Scientist: The target is a Pseudomonas protein, the tetracycline repressor TetR C-terminal domain-containing protein.

Target sequence: MMSEDGAAFGLTVAYLRCALDVGVIDVAAVIQWADATLATLQHPPYALIELALMSRSSREEVMWQLLQVATPAMVEDEMLPYVLSVAHSRLLGDPTFGRRLAEGIYRLWARSGYDLPGTLQACGYFDDAYSLADSGVHGHAEVIDRELFEFTQHFAGLDWQTLKAP

Starting minibinder: NDSIPGETAPEQRERVLTAAYPRIMQWAKDNGIKLTAEDIKSAIRIMLKASQEGLTFDEAHARFKFWYPEVDAAR

Backbone model:
């Protein structure tokens, strides 16, 4: 009989994959999750063992391996607000994170076909804005920092782990 | 290694990984050793390499115990 915990990896995989793609976590954080999860399992699935071994692998390879561990329980559009809540916390602690965040959310926006729902459509904006400001062509990095902070603040307080609890 | 006729390299890897993990964990438990995640992964890599060389899991596991003196020294 398949345990509900094994079937429930879908939510964690949805989070980890989206968070890794955006850049709020790195490969090391995914490997850490895999290691901790293996320690709780008597008969771990093969795909999880493979994931734990990928410390030298690319983000893209790890994202693919996460799909082998479980089918994501949420599509990226639905998980992205929760990832942006984490991004907001990162911005509070590291003012230089904004440019990396802008790159990550642009990448996700482009992969979506340049079409995200509602306010998430702004994810396509910040990378271009920073590039123009940093090159001296248009805009100011401080203004863009504030706009990005305010954008992510709309999602502050969301915690994807509350989705596990009834 | 107990090769299976017709088994592809990916199929062998999956079989070896699935078998190796519980054996490494049981060995650590039997000896009162707490392995780090990196210790476990090193052991798995040694067992995979030994399997590719035709060794049995027991031979591969003995090789890991021999080449992991920091684990033994913790005892």
């Amino acid at each position: 009989m398949m345990s509900e915990d094994g079937a429930a990896f879908g939510l964690t995989v949805a989070y980890l994959r989206c968070a890794l793609d955006v850049g709020v976590i790195d490969v090391a954080a995914v490997i850490q999750w895999a290691d901790a999860t293996l320690a709780t399992l008597q008969h771990p699935p093969y795909a999880l063992i493979e994931l734990a071994l990928m410390s030298r692998s690319s983000r893209e390879e790890v994202m693919w391996q996460l799909l082998q561990v479980a089918t994501p329980a949420m599509v990226e559009d639905e998980m992205l607000p929760y990832v942006l809540s984490v991004a907001h916390s990162r911005l509070l602690g590291d003012p230089t994170f904004g440019r990396r965040l802008a790159e990550g959310i642009y990448r996700l926006w482009a992969r979506s076909g340049y079409d995200l729902p509602g306010t998430l459509q702004a994810c396509g904006y910040f990378d271009d804005a920073y590039s123009l400001a940093d090159s001296g062509v248009h805009g100011h990095a401080e203004v863009i920092d504030r706009e990005l902070f305010e954008f992510t603040q709309h999602f502050a307080g969301l915690d994807w782990q509350t989705l596990k609890a009834p | 290694n107990d090769s299976i006729p017709g088994e592809t390299a990916p199929e062998q890897r999956e079989r070896v990984l699935t078998a190796a993990y519980p054996r490494i964990m049981q060995w650590a438990k039997d000896n009162g050793i707490k392995l780090t995640a990196e210790d476990i992964k090193s052991a798995i890599r040694i067992m995979l390499k030994a399997s590719q060389e035709g060794l049995t899991f027991d031979e591969a596991h003995a090789r890991f115990k021999f080449w992991y003196p920091e684990v033994d020294a913790a005892r």

All structures and binding outcomes here are predictions from computer models, not measurements.

The first variant changes the binder from E to I at position 14. What happens?

Colleague: E14, in the binder's first helix, rests against target Y46. The variant is a poorer predicted binder, so the start remains the working design. It has no reliable modelled placement on the target. Isoleucine branches close to the backbone, which may suit this helical site badly.

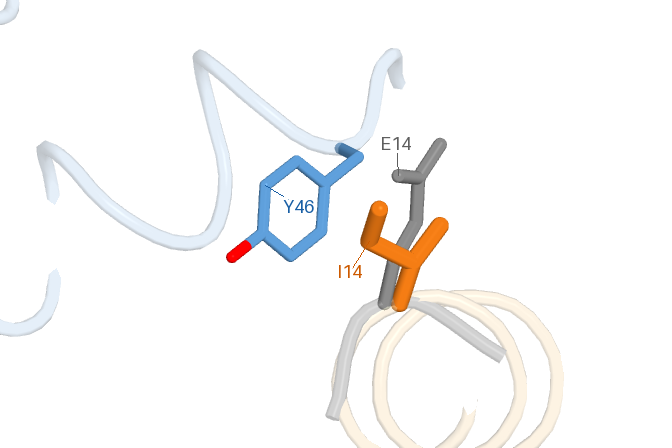
E to I at position 14 beside target Y46, with the old side chain gray, the new one orange and target residues blue. Each close-up shows one of several predicted models, with close polar atoms joined by dashes; only those that persist from model to model count as bonds in the text.

Scientist: What about E to M at position 14, against that same Y46?

Colleague: This is an equivalent predicted binder, and E14 stays. Methionine also lies against target Y46, suggesting that a long, flexible side chain can serve here without a negative charge.

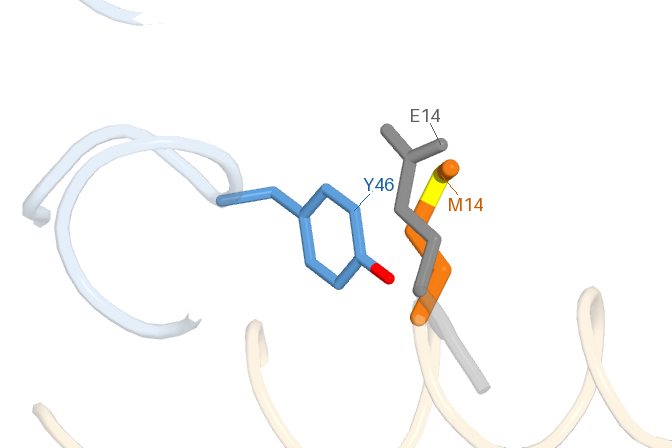
E to M at position 14, with target Y46.

Scientist: How does K to V at position 41 fare?

Colleague: K41, in the binder's second helix, forms a salt bridge with target D35, hydrogen-bonds to the backbone of A52, and leans on A52 and L53. Valine makes a far poorer predicted binder and is dropped. No dependable pose emerges. A short, uncharged side chain presumably cannot replace lysine's reach or its polar bonds.

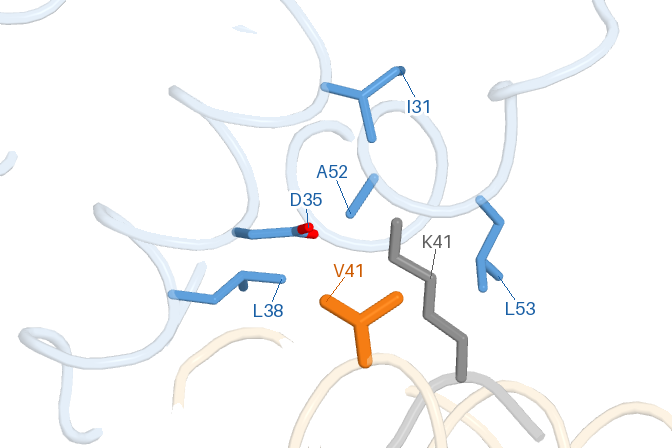
K to V at position 41, with target I31, D35, L38, A52 and L53.

Scientist: And K to Y at position 41?

Colleague: Replacing the same lysine, with its links to target D35, A52 and L53, again gives a far poorer predicted binder, so K41 stays. The placement is uncertain. Tyrosine has length and can donate a hydrogen bond, but its rigid, neutral ring is probably no substitute for a flexible chain with a charged tip.

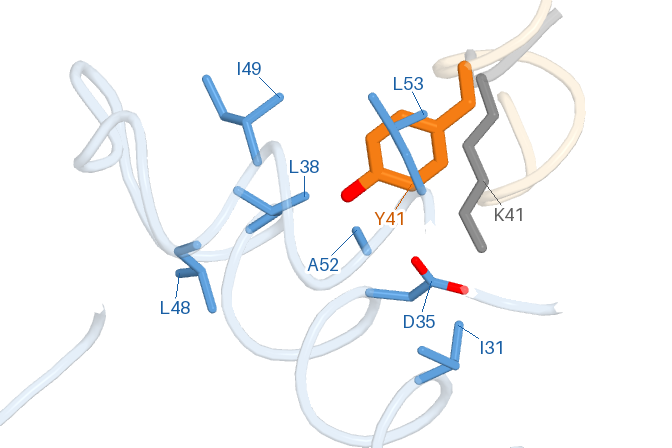
K to Y at position 41, laid onto the earlier design's pose, with target residues including D35, A52 and L53.

Scientist: What does Y to F at position 21 do?

Colleague: Binder Y21, in the first helix, hydrogen-bonds to the backbone of target L38 and sits against L38, P44 and I49. The variant is a better predicted binder and becomes the working design. F21 gives up the hydrogen bond, keeps that packing and adds target Q42. Binder P22 gains a backbone hydrogen bond to Q42 and contact with H43, and binder I40 meets target A39, while binder L17 leaves target L53. Removing the hydroxyl may let the ring settle more comfortably into this largely nonpolar patch, bringing its neighbour toward the target's loop.

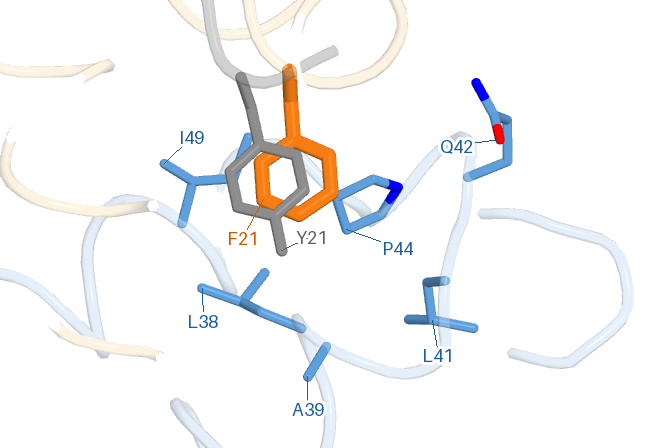
Y to F at position 21, with target L38, A39, L41, Q42, P44 and I49.

Scientist: With F21 in place, what comes of E to I at position 14?

Colleague: E14 still lies against target Y46, and the substitution again yields a poorer predicted binder that is set aside. There is no trustworthy pose to inspect, but the repeat suggests a local difficulty with isoleucine's shape.

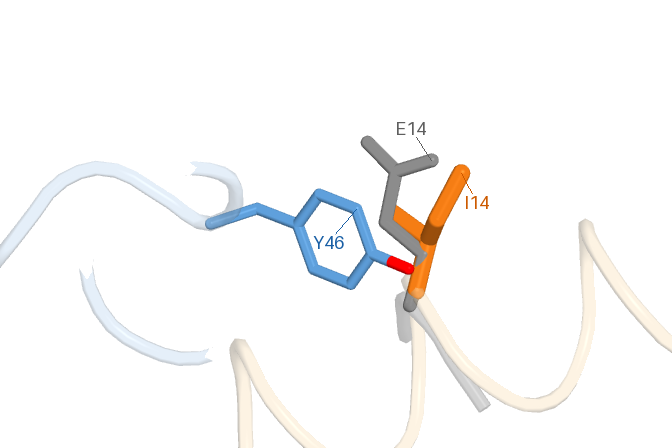
E to I at position 14, with target Y46.

Scientist: How about M to L at position 25?

Colleague: M25, in the binder's first helix, contacts target A39. Leucine makes a poorer predicted binder, so methionine stays. L25 meets target Q42 instead, while binder P22 loses its backbone hydrogen bond to Q42 and binder I40 loses target A39. The branched side chain may nudge the target's loop out of register with the binder.

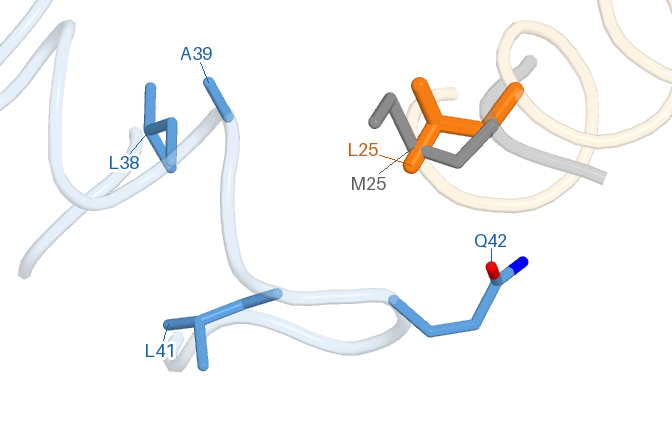
M to L at position 25, with target L38, A39, L41 and Q42.

Scientist: What follows from I to L at position 44?

Colleague: I44, in the binder's second helix, only grazes target I49 and L53. The result is a far better predicted binder, and L44 joins the working design. Leucine just brushes I49, while packing is lost between binder R13 and target E50 and between binder I40 and target A39. These contacts don't explain the gain. Leucine generally favors helices more than isoleucine does, so the benefit might lie within the binder.

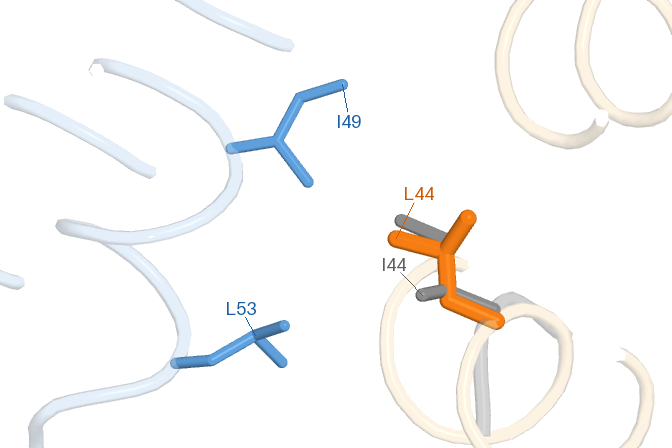
I to L at position 44, with target I49 and L53.

Scientist: And K to W at position 41?

Colleague: The lysine still pairs with target D35 and holds A52 and L53. With tryptophan, the design is a far poorer predicted binder, and the substitution is discarded. It cannot be placed with confidence. Losing the charge is a likely cause, and the large ring may also be hard to accommodate.

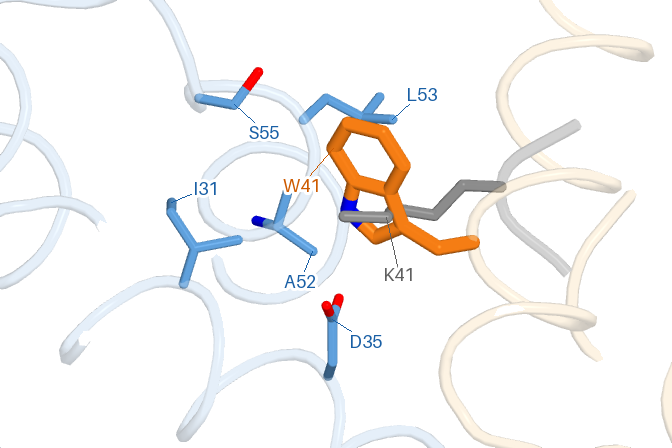
K to W at position 41, with target I31, D35, A52, L53 and S55.

Scientist: What happens with F to A at position 66?

Colleague: F66 sits in the binder's third helix and has no consistent contact with the target. Alanine gives a better predicted binder and is carried forward. A66 has no such contact either, so the interface offers no explanation. Removing a bulky ring could alter how the binder's helices fit together.

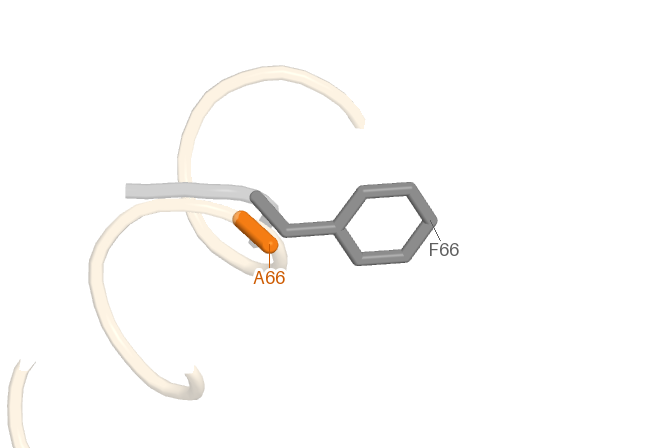
F to A at position 66, with no target residue close enough to draw.

Scientist: And P to A at position 69?

Colleague: P69, also in the third helix, makes no lasting contact with the target. The variant is a comparable predicted binder, so proline stays. Alanine doesn't engage the target either, and any change in backbone flexibility seems to matter little.

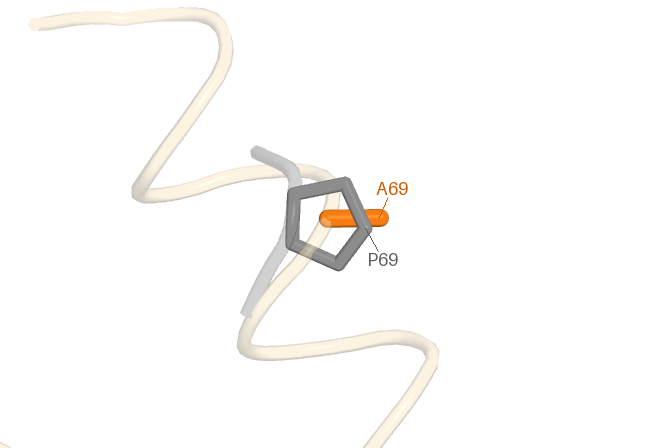
P to A at position 69, with no target residue near enough to show.

Scientist: How does K to Y at position 41 fare in the current working design?

Colleague: It again removes the lysine that engages target D35, A52 and L53, leaving a far poorer predicted binder with no reliable pose. K41 is kept. The substitutions adopted elsewhere apparently cannot compensate for its interactions.

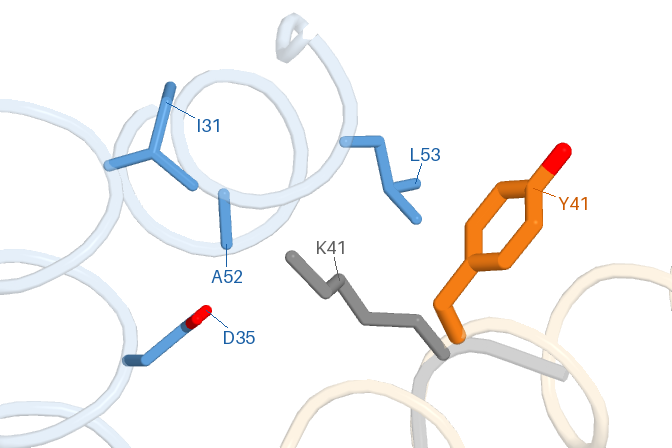
K to Y at position 41, laid onto the earlier design's pose, with target I31, D35, A52 and L53.

Scientist: What about M to A at position 25?

Colleague: By now binder M25 only skims target Q42. Alanine makes neither a better nor a poorer predicted binder, and the working design is unchanged. A25 has no persistent target contact. Methionine therefore seems dispensable, and leucine's earlier penalty more likely reflects its own shape, though the backgrounds differ.

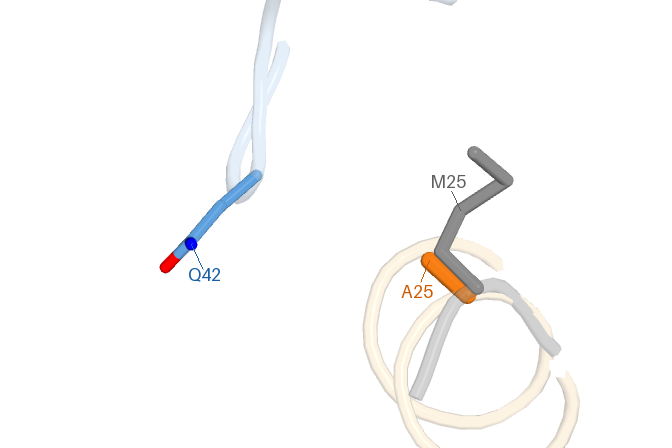
M to A at position 25, with target Q42.

Scientist: What does F to L at position 21 do?

Colleague: Binder F21 nestles against target L38, P44 and I49. This variant is a far poorer predicted binder, so F21 stays. Leucine keeps P44 and I49 but loses L38. Binder P22 also loses its hydrogen bond to target Q42 and its contact with H43, although binder L17 regains target L53. The loosened hold on the target's loop may be the main cost.

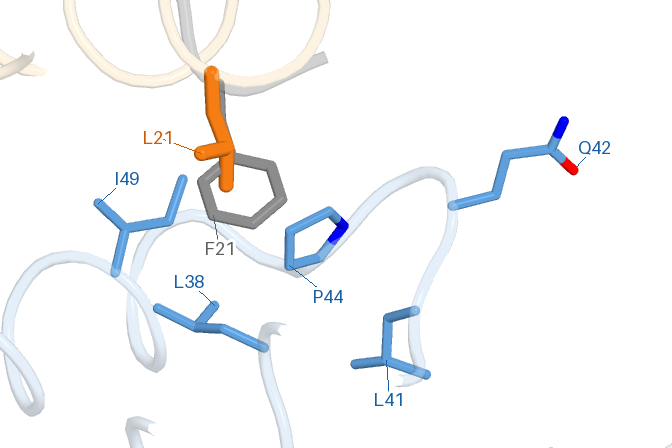
F to L at position 21, with target L38, L41, Q42, P44 and I49.

Scientist: And P to Q at position 22?

Colleague: Binder P22, in the first helix, makes that backbone hydrogen bond to target Q42 and rests on H43. Glutamine gives a similar predicted binder and is not adopted. Q22 hydrogen-bonds to H43 instead, and binder L17 picks up target L53. One way of holding the loop plausibly replaces another.

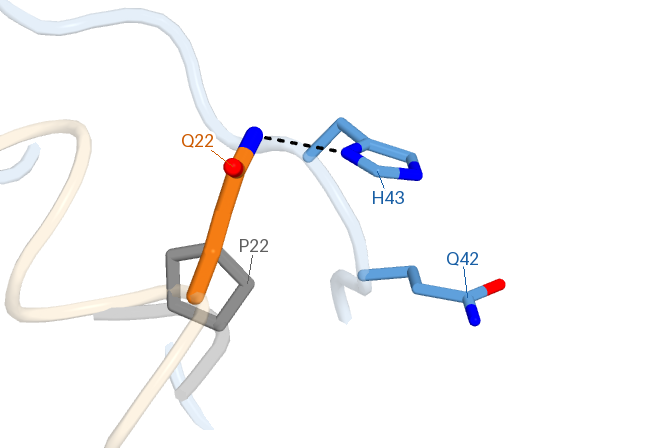
P to Q at position 22, with target Q42 and H43.

Scientist: How does F to V at position 21 turn out?

Colleague: It replaces the ring lying on target L38, P44 and I49. As a predicted binder it is about level with the working design, which keeps F21. Like leucine, valine touches P44 and I49 without L38, but here binder P22 keeps its loop contacts. Binder I40 also reaches target L38, and binder R13 regains packing against target E50. These contacts may offset the missing ring, so size alone doesn't seem to govern this position.

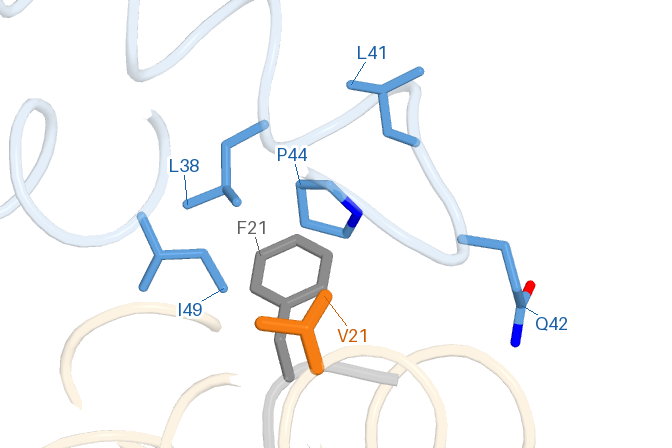
F to V at position 21, with target L38, L41, Q42, P44 and I49.

Scientist: What about R to D at position 13?

Colleague: R13, in the binder's first helix, forms a salt bridge with target E50. Aspartate produces a far poorer predicted binder, so arginine stays. D13 loses the bridge and makes only glancing contact with target Y46. A short, negative side chain cannot pair with E50 and may be repelled by it.

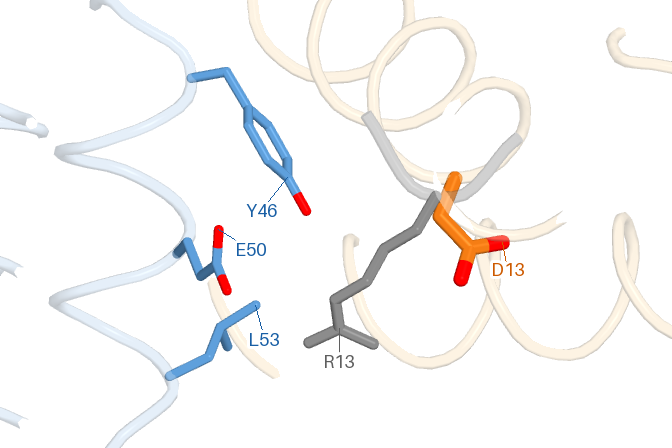
R to D at position 13, with target Y46, E50 and L53.

Scientist: Which design comes out best overall?

Colleague: The one carrying Y to F at position 21, I to L at position 44 and F to A at position 66. It is a far better predicted binder than the start, and its interface is modelled with confidence.

Final sequence: NDSIPGETAPEQRERVLTAAFPRIMQWAKDNGIKLTAEDIKSALRIMLKASQEGLTFDEAHARFKAWYPEVDAAR

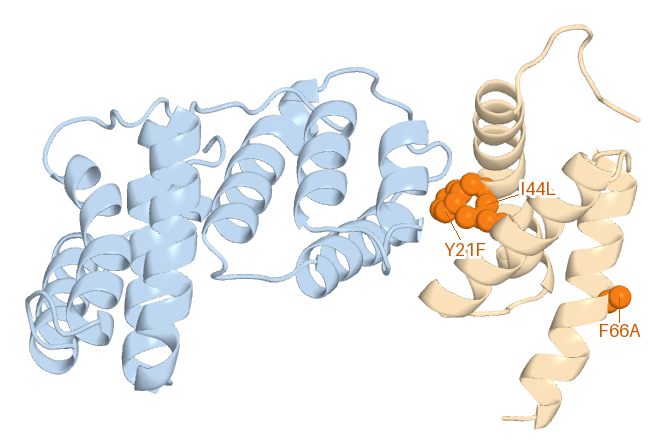
The whole final complex, with the target pale blue, the binder pale orange and side chains that differ from the start as orange spheres.

Scientist: So what does this target want from a binder?

Colleague: The predictions favor long, positive side chains facing its acidic residues: binder K41 at target D35, where it also reaches A52 and L53, and binder R13 at target E50. They also favor nonpolar packing from binder position 21 onto target P44 and I49, with phenylalanine or valine. Next door, proline or glutamine at position 22 can hold the target's loop around Q42 and H43.

Binder E14 and L17 cover target Y46, and position 14 accepts flexible glutamate or methionine. Binder A37 rests on target D35. Binder E38 puts a like charge near D35, but no variant tests its effect. With little or no direct contact, leucine at binder position 44 and alanine at 66 are also preferred, possibly through the binder's own fold.

In the binder, the predictions argue against valine or the aromatics tried at 41, aspartate at 13, isoleucine at 14, and leucine at 21 or 25. Both of those leucines cost the hydrogen bond to target Q42, so a substitution is best judged by its neighbours' contacts as well as its own.